The binder covered a helix and the neighboring strands of a transcriptional repressor from Eubacteriales, a surface mixing charged, aromatic and aliphatic side chains.

Target sequence: MRHSQQRDAILRVLRASRAHPTAEHIYAEVRKVLPNVSLGTVYRNIRQLSESGELITLETEDKSVHYDGNTAPHRHFVCNRCHRILDLFFDVPLPPELVALGFAVESEKCIYYGLCSDCAQNHPPAVSQIATQSNE

Starting binder: QFYFSSFERFHAMLKEIIRHMPEKGSPEQRAEFIRRFEEIERRNREGRLSRSEFFAFFDEVLDVMD

Predicted complex (target, then binder):
Amino acid sequence: MRHSQQRDAILRVLRASRAHPTAEHIYAEVRKVLPNVSLGTVYRNIRQLSESGELITLETEDKSVHYDGNTAPHRHFVCNRCHRILDLFFDVPLPPELVALGFAVESEKCIYYGLCSDCAQNHPPAVSQIATQSNE
Amino acid sequence: QFYFSSFERFHAMLKEIIRHMPEKGSPEQRAEFIRRFEEIERRNREGRLSRSEFFAFFDEVLDVMD
């Protein structure tokens, strides 16, 4: 009874968020509906959801741990400017070189880092753009 | 299809929990959990860590967080 109430609250946060929340973010949101929940209880539920395959964990370069309720195989992109974590859903076959070497690939973890489309579009050129605007 | 390592998922979560572990009791208690976590990591690199040993330690850590 109480276990499923806590689990459902956590799943709602995971499924509503495109930001791939941290445990602290999940905790803050869950406390809005379950004010007496402890951080230990939140982590226990997150672990149980991971054990059942209902979420995955993502450790970013800065050692922050984020959680993703979308468990289908996919990749992630982390923007170095706005810090958004984006889902990437495209089909990428195993490189033929791995097959030719006789390797048995059991898992893959892939995170790209860079500027998202919004930040890349808005990234000012260093100096040359000002110089070119003064031509003629 | 791509496969994700389940150990790495749980490992990162456990590392974060230990990092956020409150300093309840004594600093020696937290230091002991860190040392045991480092041993867990070593045993995994050596191929000597079972899932049951890993999750038993995980349970001990979660009990402190309650």

The binder's first helix lay across both elements, while its third ran along the target's Leu39, Tyr43, Arg44 and Arg47. All structures and binding outcomes here were computed, not measured. Each variant was built on, and compared with, the best design so far, called the working design.

The first variant was Phe4Leu/Asp63Tyr. Phe4 had no steady hold on the target, whereas Asp63 formed a salt bridge with the target's Arg44. Predicted binding was essentially unchanged. Leu4 stayed clear and Tyr63 only grazed Arg44, suggesting that this bridge was dispensable.

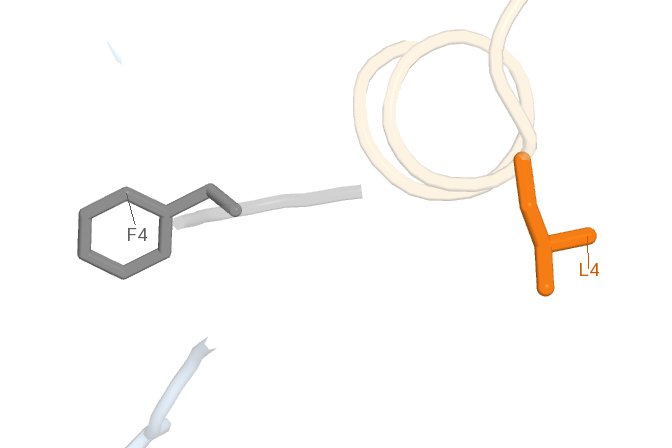
Phe4Leu, with the old binder laid onto the new pose and no target residue near enough to draw; close-ups show old side chains in gray, new in orange and target residues in blue. Each close-up shows one of several predicted models, with close polar atoms joined by dashes; the text goes by what most predictions agree on, which may be fewer bonds.

Phe55Asn replaced a third-helix ring that rested against the target's Arg47. Predicted affinity increased, and this became the working design. Asn55 hydrogen-bonded to Arg47, while the binder's Met13 lost contact with that arginine. A small amide may suit the charged guanidinium group better than a ring does here.

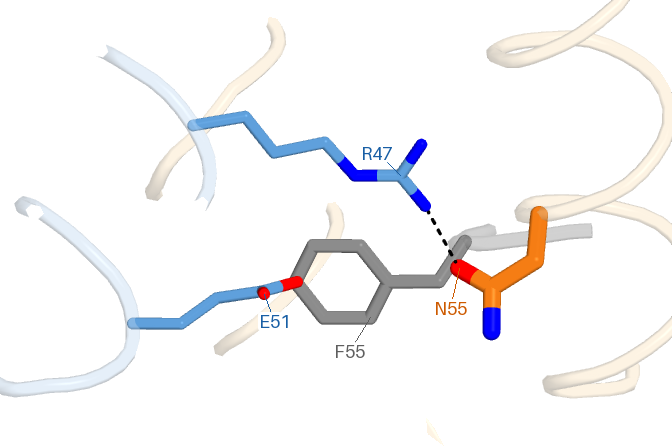
Phe55Asn beside the target's Arg47 and Glu51.

Asp63Asn/Met65Phe altered the salt bridge to the target's Arg44 and a methionine that touched its Leu39 and made a backbone hydrogen bond with its Gly40. The calculation showed no clear preference, so neither substitution was kept. Asn63 hydrogen-bonded to Arg44, and Phe65 met Leu39 without the Gly40 bond. The binder's Glu16 gained a bond to the target's Val65 backbone, perhaps offsetting that loss.

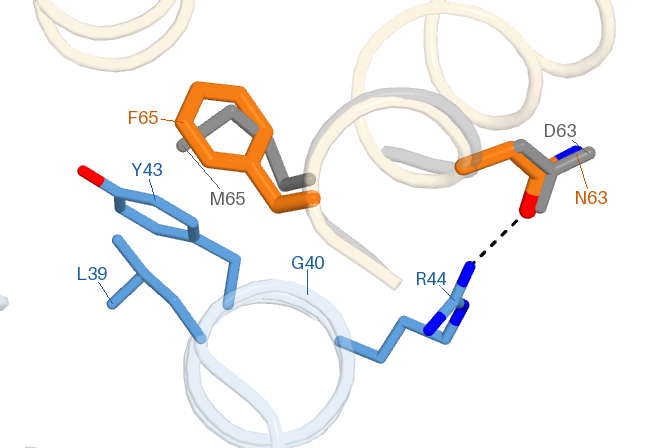
Asp63Asn/Met65Phe with the target's Leu39, Gly40, Tyr43 and Arg44.

In Ala12Pro/Asp63Asn, the same aspartate changed along with a first-helix alanine lying against the target's Glu59. Predicted affinity stayed about level. Pro12 kept that contact, apparently tolerated despite proline's tendency to disturb helices, and Asn63 again offered Arg44 a neutral hydrogen bond.

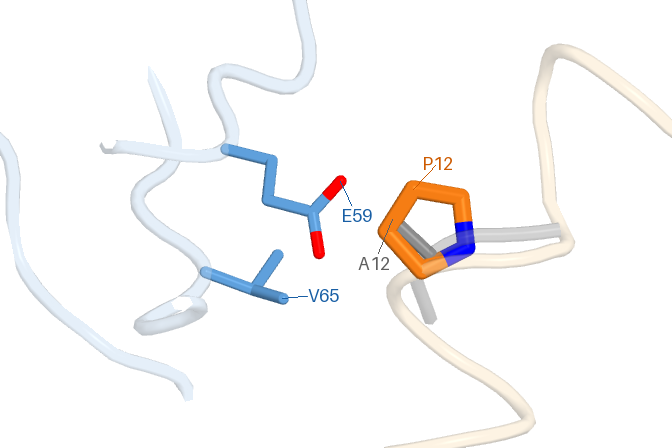
Ala12Pro near the target's Glu59 and Val65.

Phe58Tyr added a hydroxyl to a third-helix ring that leaned on the target's Arg47. The result was a large predicted loss. Tyr58 still reached Arg47, but the binder's Arg9 and Met65 lost their hydrogen bonds to the backbone of the target's Ser50 and Gly40. The hydroxyl may have fitted poorly and shifted the binder.

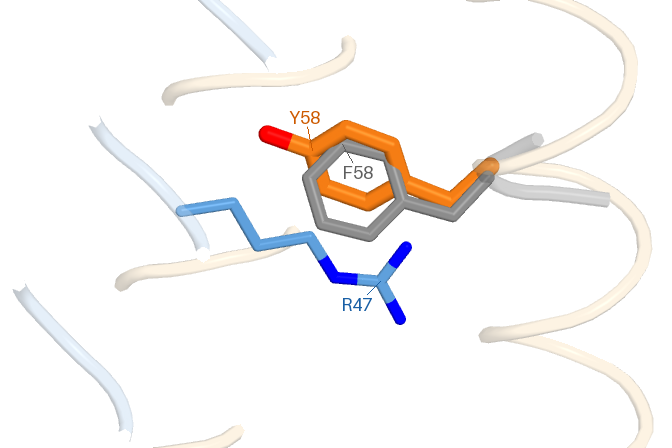
Phe58Tyr against the target's Arg47.

Glu23Arg/Met65Phe combined a charge reversal in a binder loop, which had no lasting target contact, with replacement of the methionine at the target's Leu39 and Gly40. Predicted binding was reduced. Arg23 found no partner and Phe65 touched Leu39, while the bonds to the Gly40 and Ser50 backbones disappeared. Those losses may have mattered, but neither substitution could be singled out.

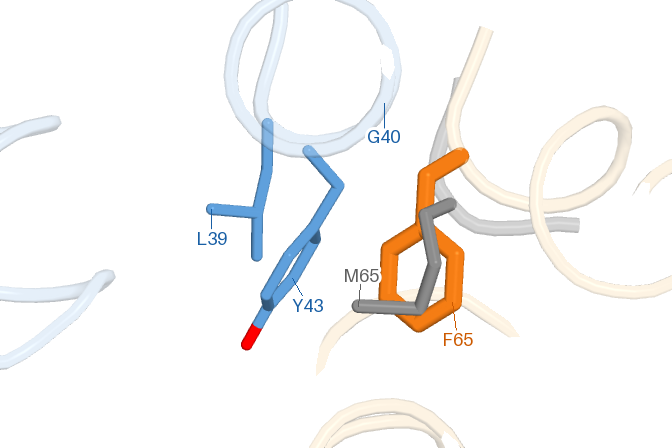
Met65Phe beside the target's Leu39, Gly40 and Tyr43.

Arg9Ser/Glu16Asn shortened two first-helix side chains. Arg9 had lain against the target's Ser50 and bonded to its backbone, while Glu16 bonded to the target's Tyr43 and touched its Val65. This variant was less likely to bind, by the model. Ser9 merely brushed the target's Thr57, and Asn16 retained only the Val65 contact, so the shorter residues probably could not reach their hydrogen-bond partners.

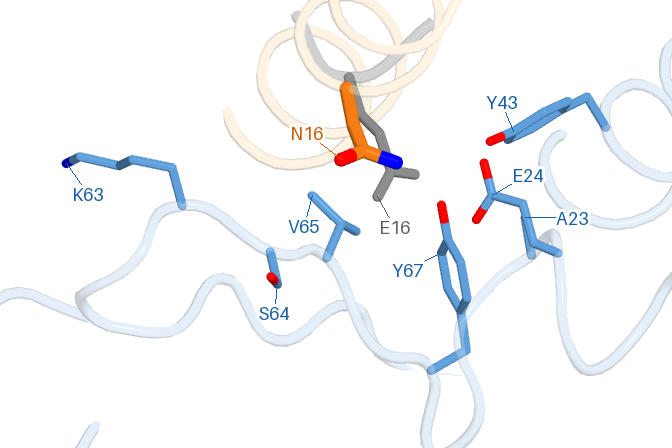
Glu16Asn among target residues including Glu24, Tyr43, Val65 and Tyr67.

Phe58Met/Met65Arg exchanged the ring on the target's Arg47 and the methionine at its Leu39 and Gly40. Predicted affinity decreased sharply, and the model could not place the binder reliably. Losing the ring, or adding positive charge near an arginine-rich helix, could have been responsible.

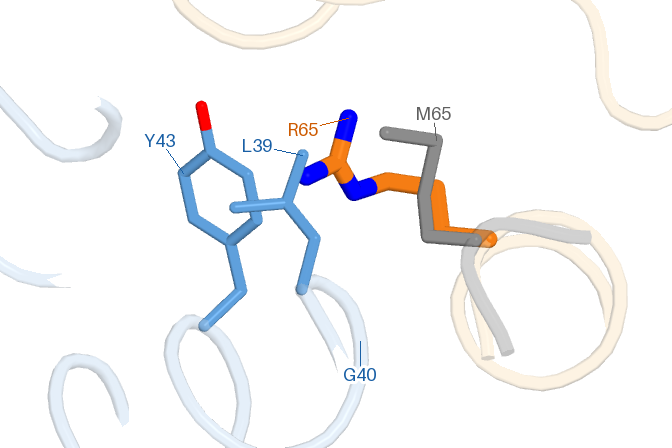
Met65Arg laid onto the earlier design's pose, by the target's Leu39, Gly40 and Tyr43.

Phe10Val trimmed a first-helix ring that spanned the target's Arg47, Ser50 and Glu51. The calculation disfavored it. Val10 reached only Arg47, and new contacts from the binder's Arg9, Met13 and Met65 apparently did not make up for the lost coverage.

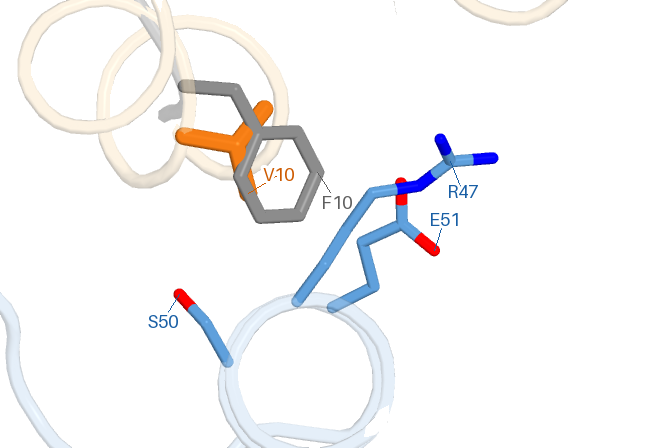
Phe10Val facing the target's Arg47, Ser50 and Glu51.

Phe10Asn/Met65Phe replaced that same ring together with the methionine at the target's Leu39 and Gly40. A predicted loss followed. Asn10 hydrogen-bonded to the target's Glu51 but gave up the ring's packing, and Phe65 touched Leu39 without bonding to Gly40. Given the valine result, the missing ring plausibly contributed.

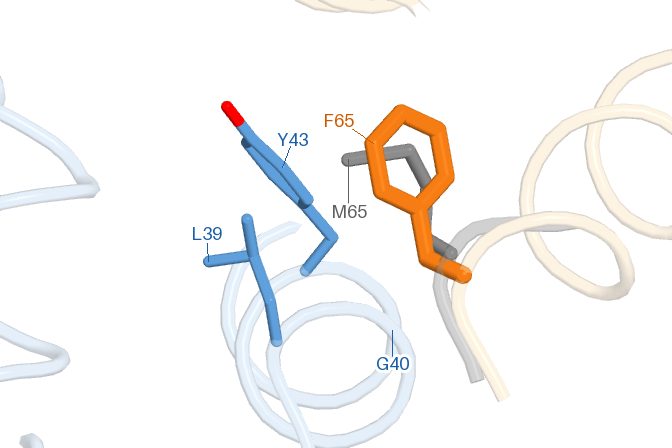
Met65Phe near the target's Leu39, Gly40 and Tyr43.

Ile17Met/Met65Phe changed a first-helix isoleucine on the target's Tyr43 and, again, the methionine at its Leu39 and Gly40. Predicted binding was improved, and both substitutions joined Asn55 in the working design. Met17 stayed on Tyr43, and this time Phe65 touched both Leu39 and Tyr43 while preserving the Gly40 bond. The binder's Glu16 also bonded to the target's Val65 backbone, although Met13 left the target's Tyr67. Flexible methionine and a broad ring may have enclosed Tyr43 better, but the credit belonged to the pair: Met17 was never tried alone, and Phe65 had brought no predicted gain with other partners.

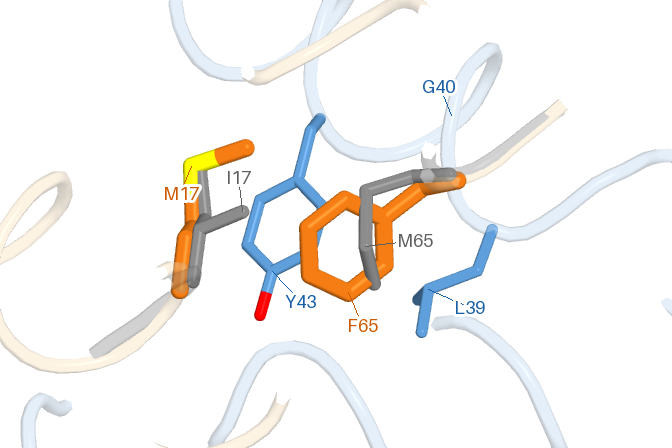
Ile17Met/Met65Phe with the target's Leu39, Gly40 and Tyr43.

Phe58Met/Leu62Ile altered residues a turn apart in the third helix, the ring on the target's Arg47 and a leucine against its Tyr43 and Arg44. The variant was far less likely to bind, by the model. No dependable pose emerged, leaving no contacts to show which substitution was at fault.

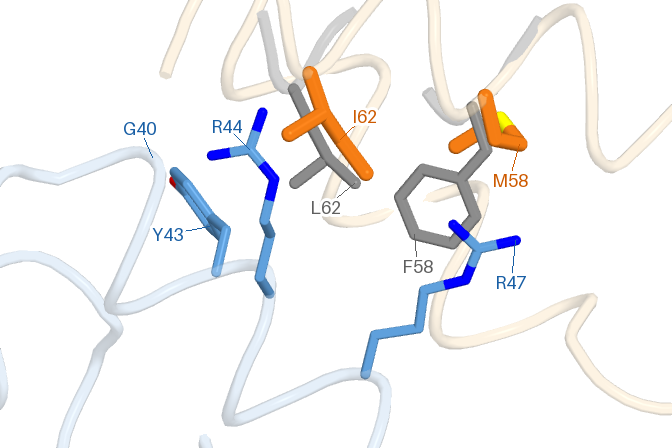
Phe58Met/Leu62Ile laid onto the earlier design's pose, with the target's Gly40, Tyr43, Arg44 and Arg47.

Phe58Met was then tried alone, removing the ring from the target's Arg47. Predicted binding was greatly reduced, and the binder's placement was again uncertain. Hydrophobicity alone seemed insufficient here, perhaps because a flat ring supports both the arginine and the binder's own helical packing.

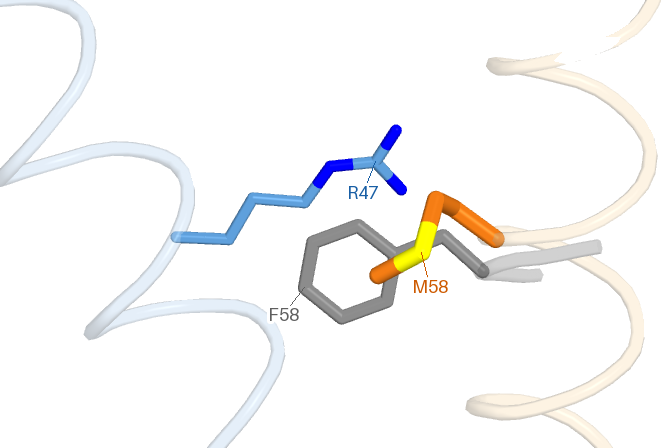
Phe58Met laid onto the earlier design's pose, beside the target's Arg47.

Leu62Ile, also on its own, reshaped the side chain against the target's Tyr43 and Arg44. Predicted affinity decreased steeply. Ile62 kept both contacts and added the target's Gly40, but the binder's Phe65 lost its backbone bond to that glycine. Branching nearer the backbone may have crowded a close fit.

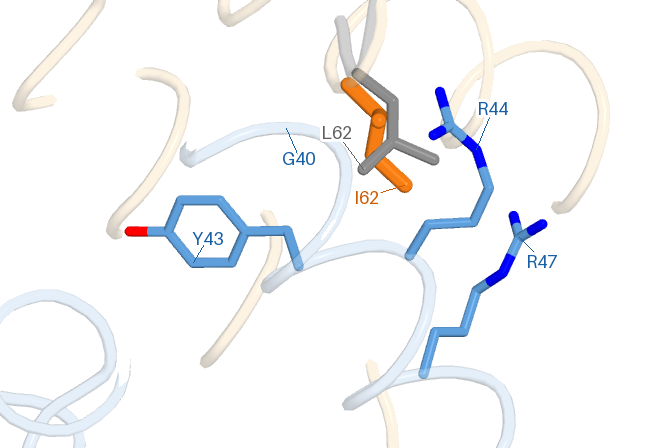
Leu62Ile among the target's Gly40, Tyr43, Arg44 and Arg47.

Phe58Gln/Phe65Pro removed the ring on the target's Arg47 and the one at its Leu39, Gly40 and Tyr43. The calculation strongly disfavored the pair and gave no trustworthy pose. Glutamine lacks an aromatic face, and proline can distort a helix and cannot donate a backbone hydrogen bond, so either could have contributed.

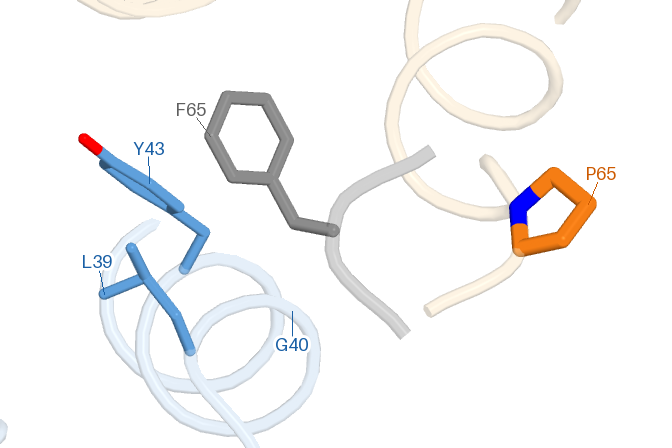
Phe65Pro laid onto the earlier design's pose, near the target's Leu39, Gly40 and Tyr43.

His20Leu/Glu23Arg involved a first-helix residue and a loop residue, neither consistently touching the target in the working design. There was no appreciable predicted gain or loss, and the pair was not kept. Leu20 skimmed the target's Tyr43, the binder's Phe65 lost contact with that tyrosine, and Arg23 remained unengaged. Both positions seemed peripheral.

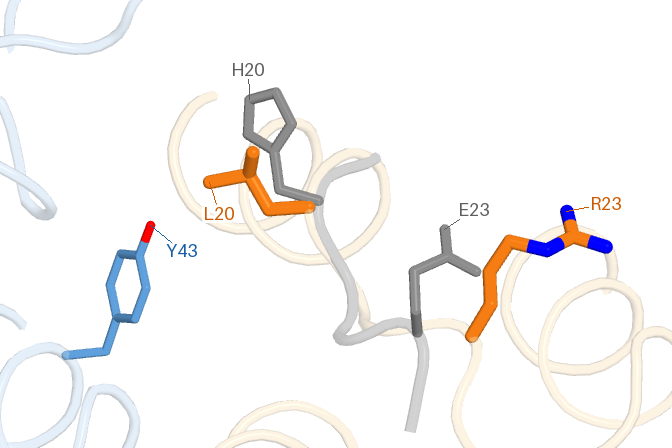
His20Leu/Glu23Arg with the target's Tyr43.

Leu62Phe enlarged the residue lying against the target's Tyr43 and Arg44. It brought a large predicted loss, with no reliable docked arrangement. Together with the isoleucine result, this suggested a snug site sensitive to both size and shape.

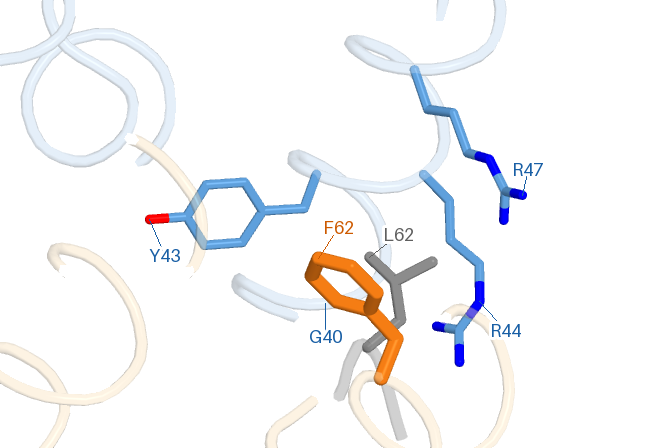
Leu62Phe laid onto the earlier design's pose, by the target's Gly40, Tyr43, Arg44 and Arg47.

Lys24Phe replaced a binder loop lysine that made no persistent target contact. Predicted binding was severely reduced, and the model settled on no convincing pose. The contacts did not explain this, though an effect on the binder's own fold was possible.

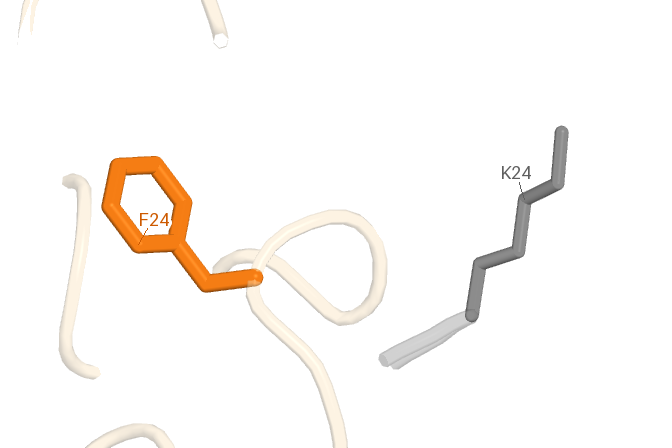
Lys24Phe laid onto the earlier design's pose, with no target residue near enough to draw.

The best design overall carried Ile17Met/Phe55Asn/Met65Phe. It showed a large predicted gain over the start, and its interface was modelled with confidence.

Final binder: QFYFSSFERFHAMLKEMIRHMPEKGSPEQRAEFIRRFEEIERRNREGRLSRSEFNAFFDEVLDVFD

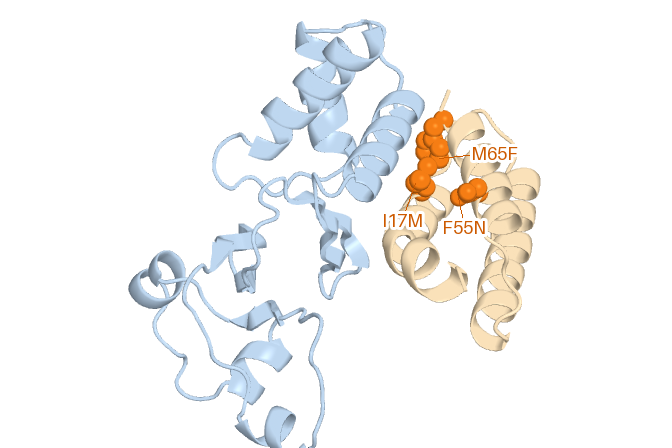
The final complex, with the target in pale blue, the binder in pale orange and side chains that differ from the start as orange spheres.

The predictions favored a binder that surrounded the target's Arg47 with rings at Phe10 and Phe58, a hydrogen-bonding amide at Asn55 and an acid at Asp59, which was never varied. Around the target's Leu39, Tyr43 and Arg44, they favored the hydrophobic Leu62 plus Met17 and Phe65 as a pair, with the backbone bond to Gly40 intact. The long polar side chains of the binder's Arg9 and Glu16 were preferred to a shortened pair, while its positions 4, 12, 20 and 63 tolerated the changes tried. The calculations argued against a smaller residue at binder position 10, a hydroxyl or a nonaromatic residue at 58, early branching or extra bulk at 62, and phenylalanine in place of the loop's Lys24.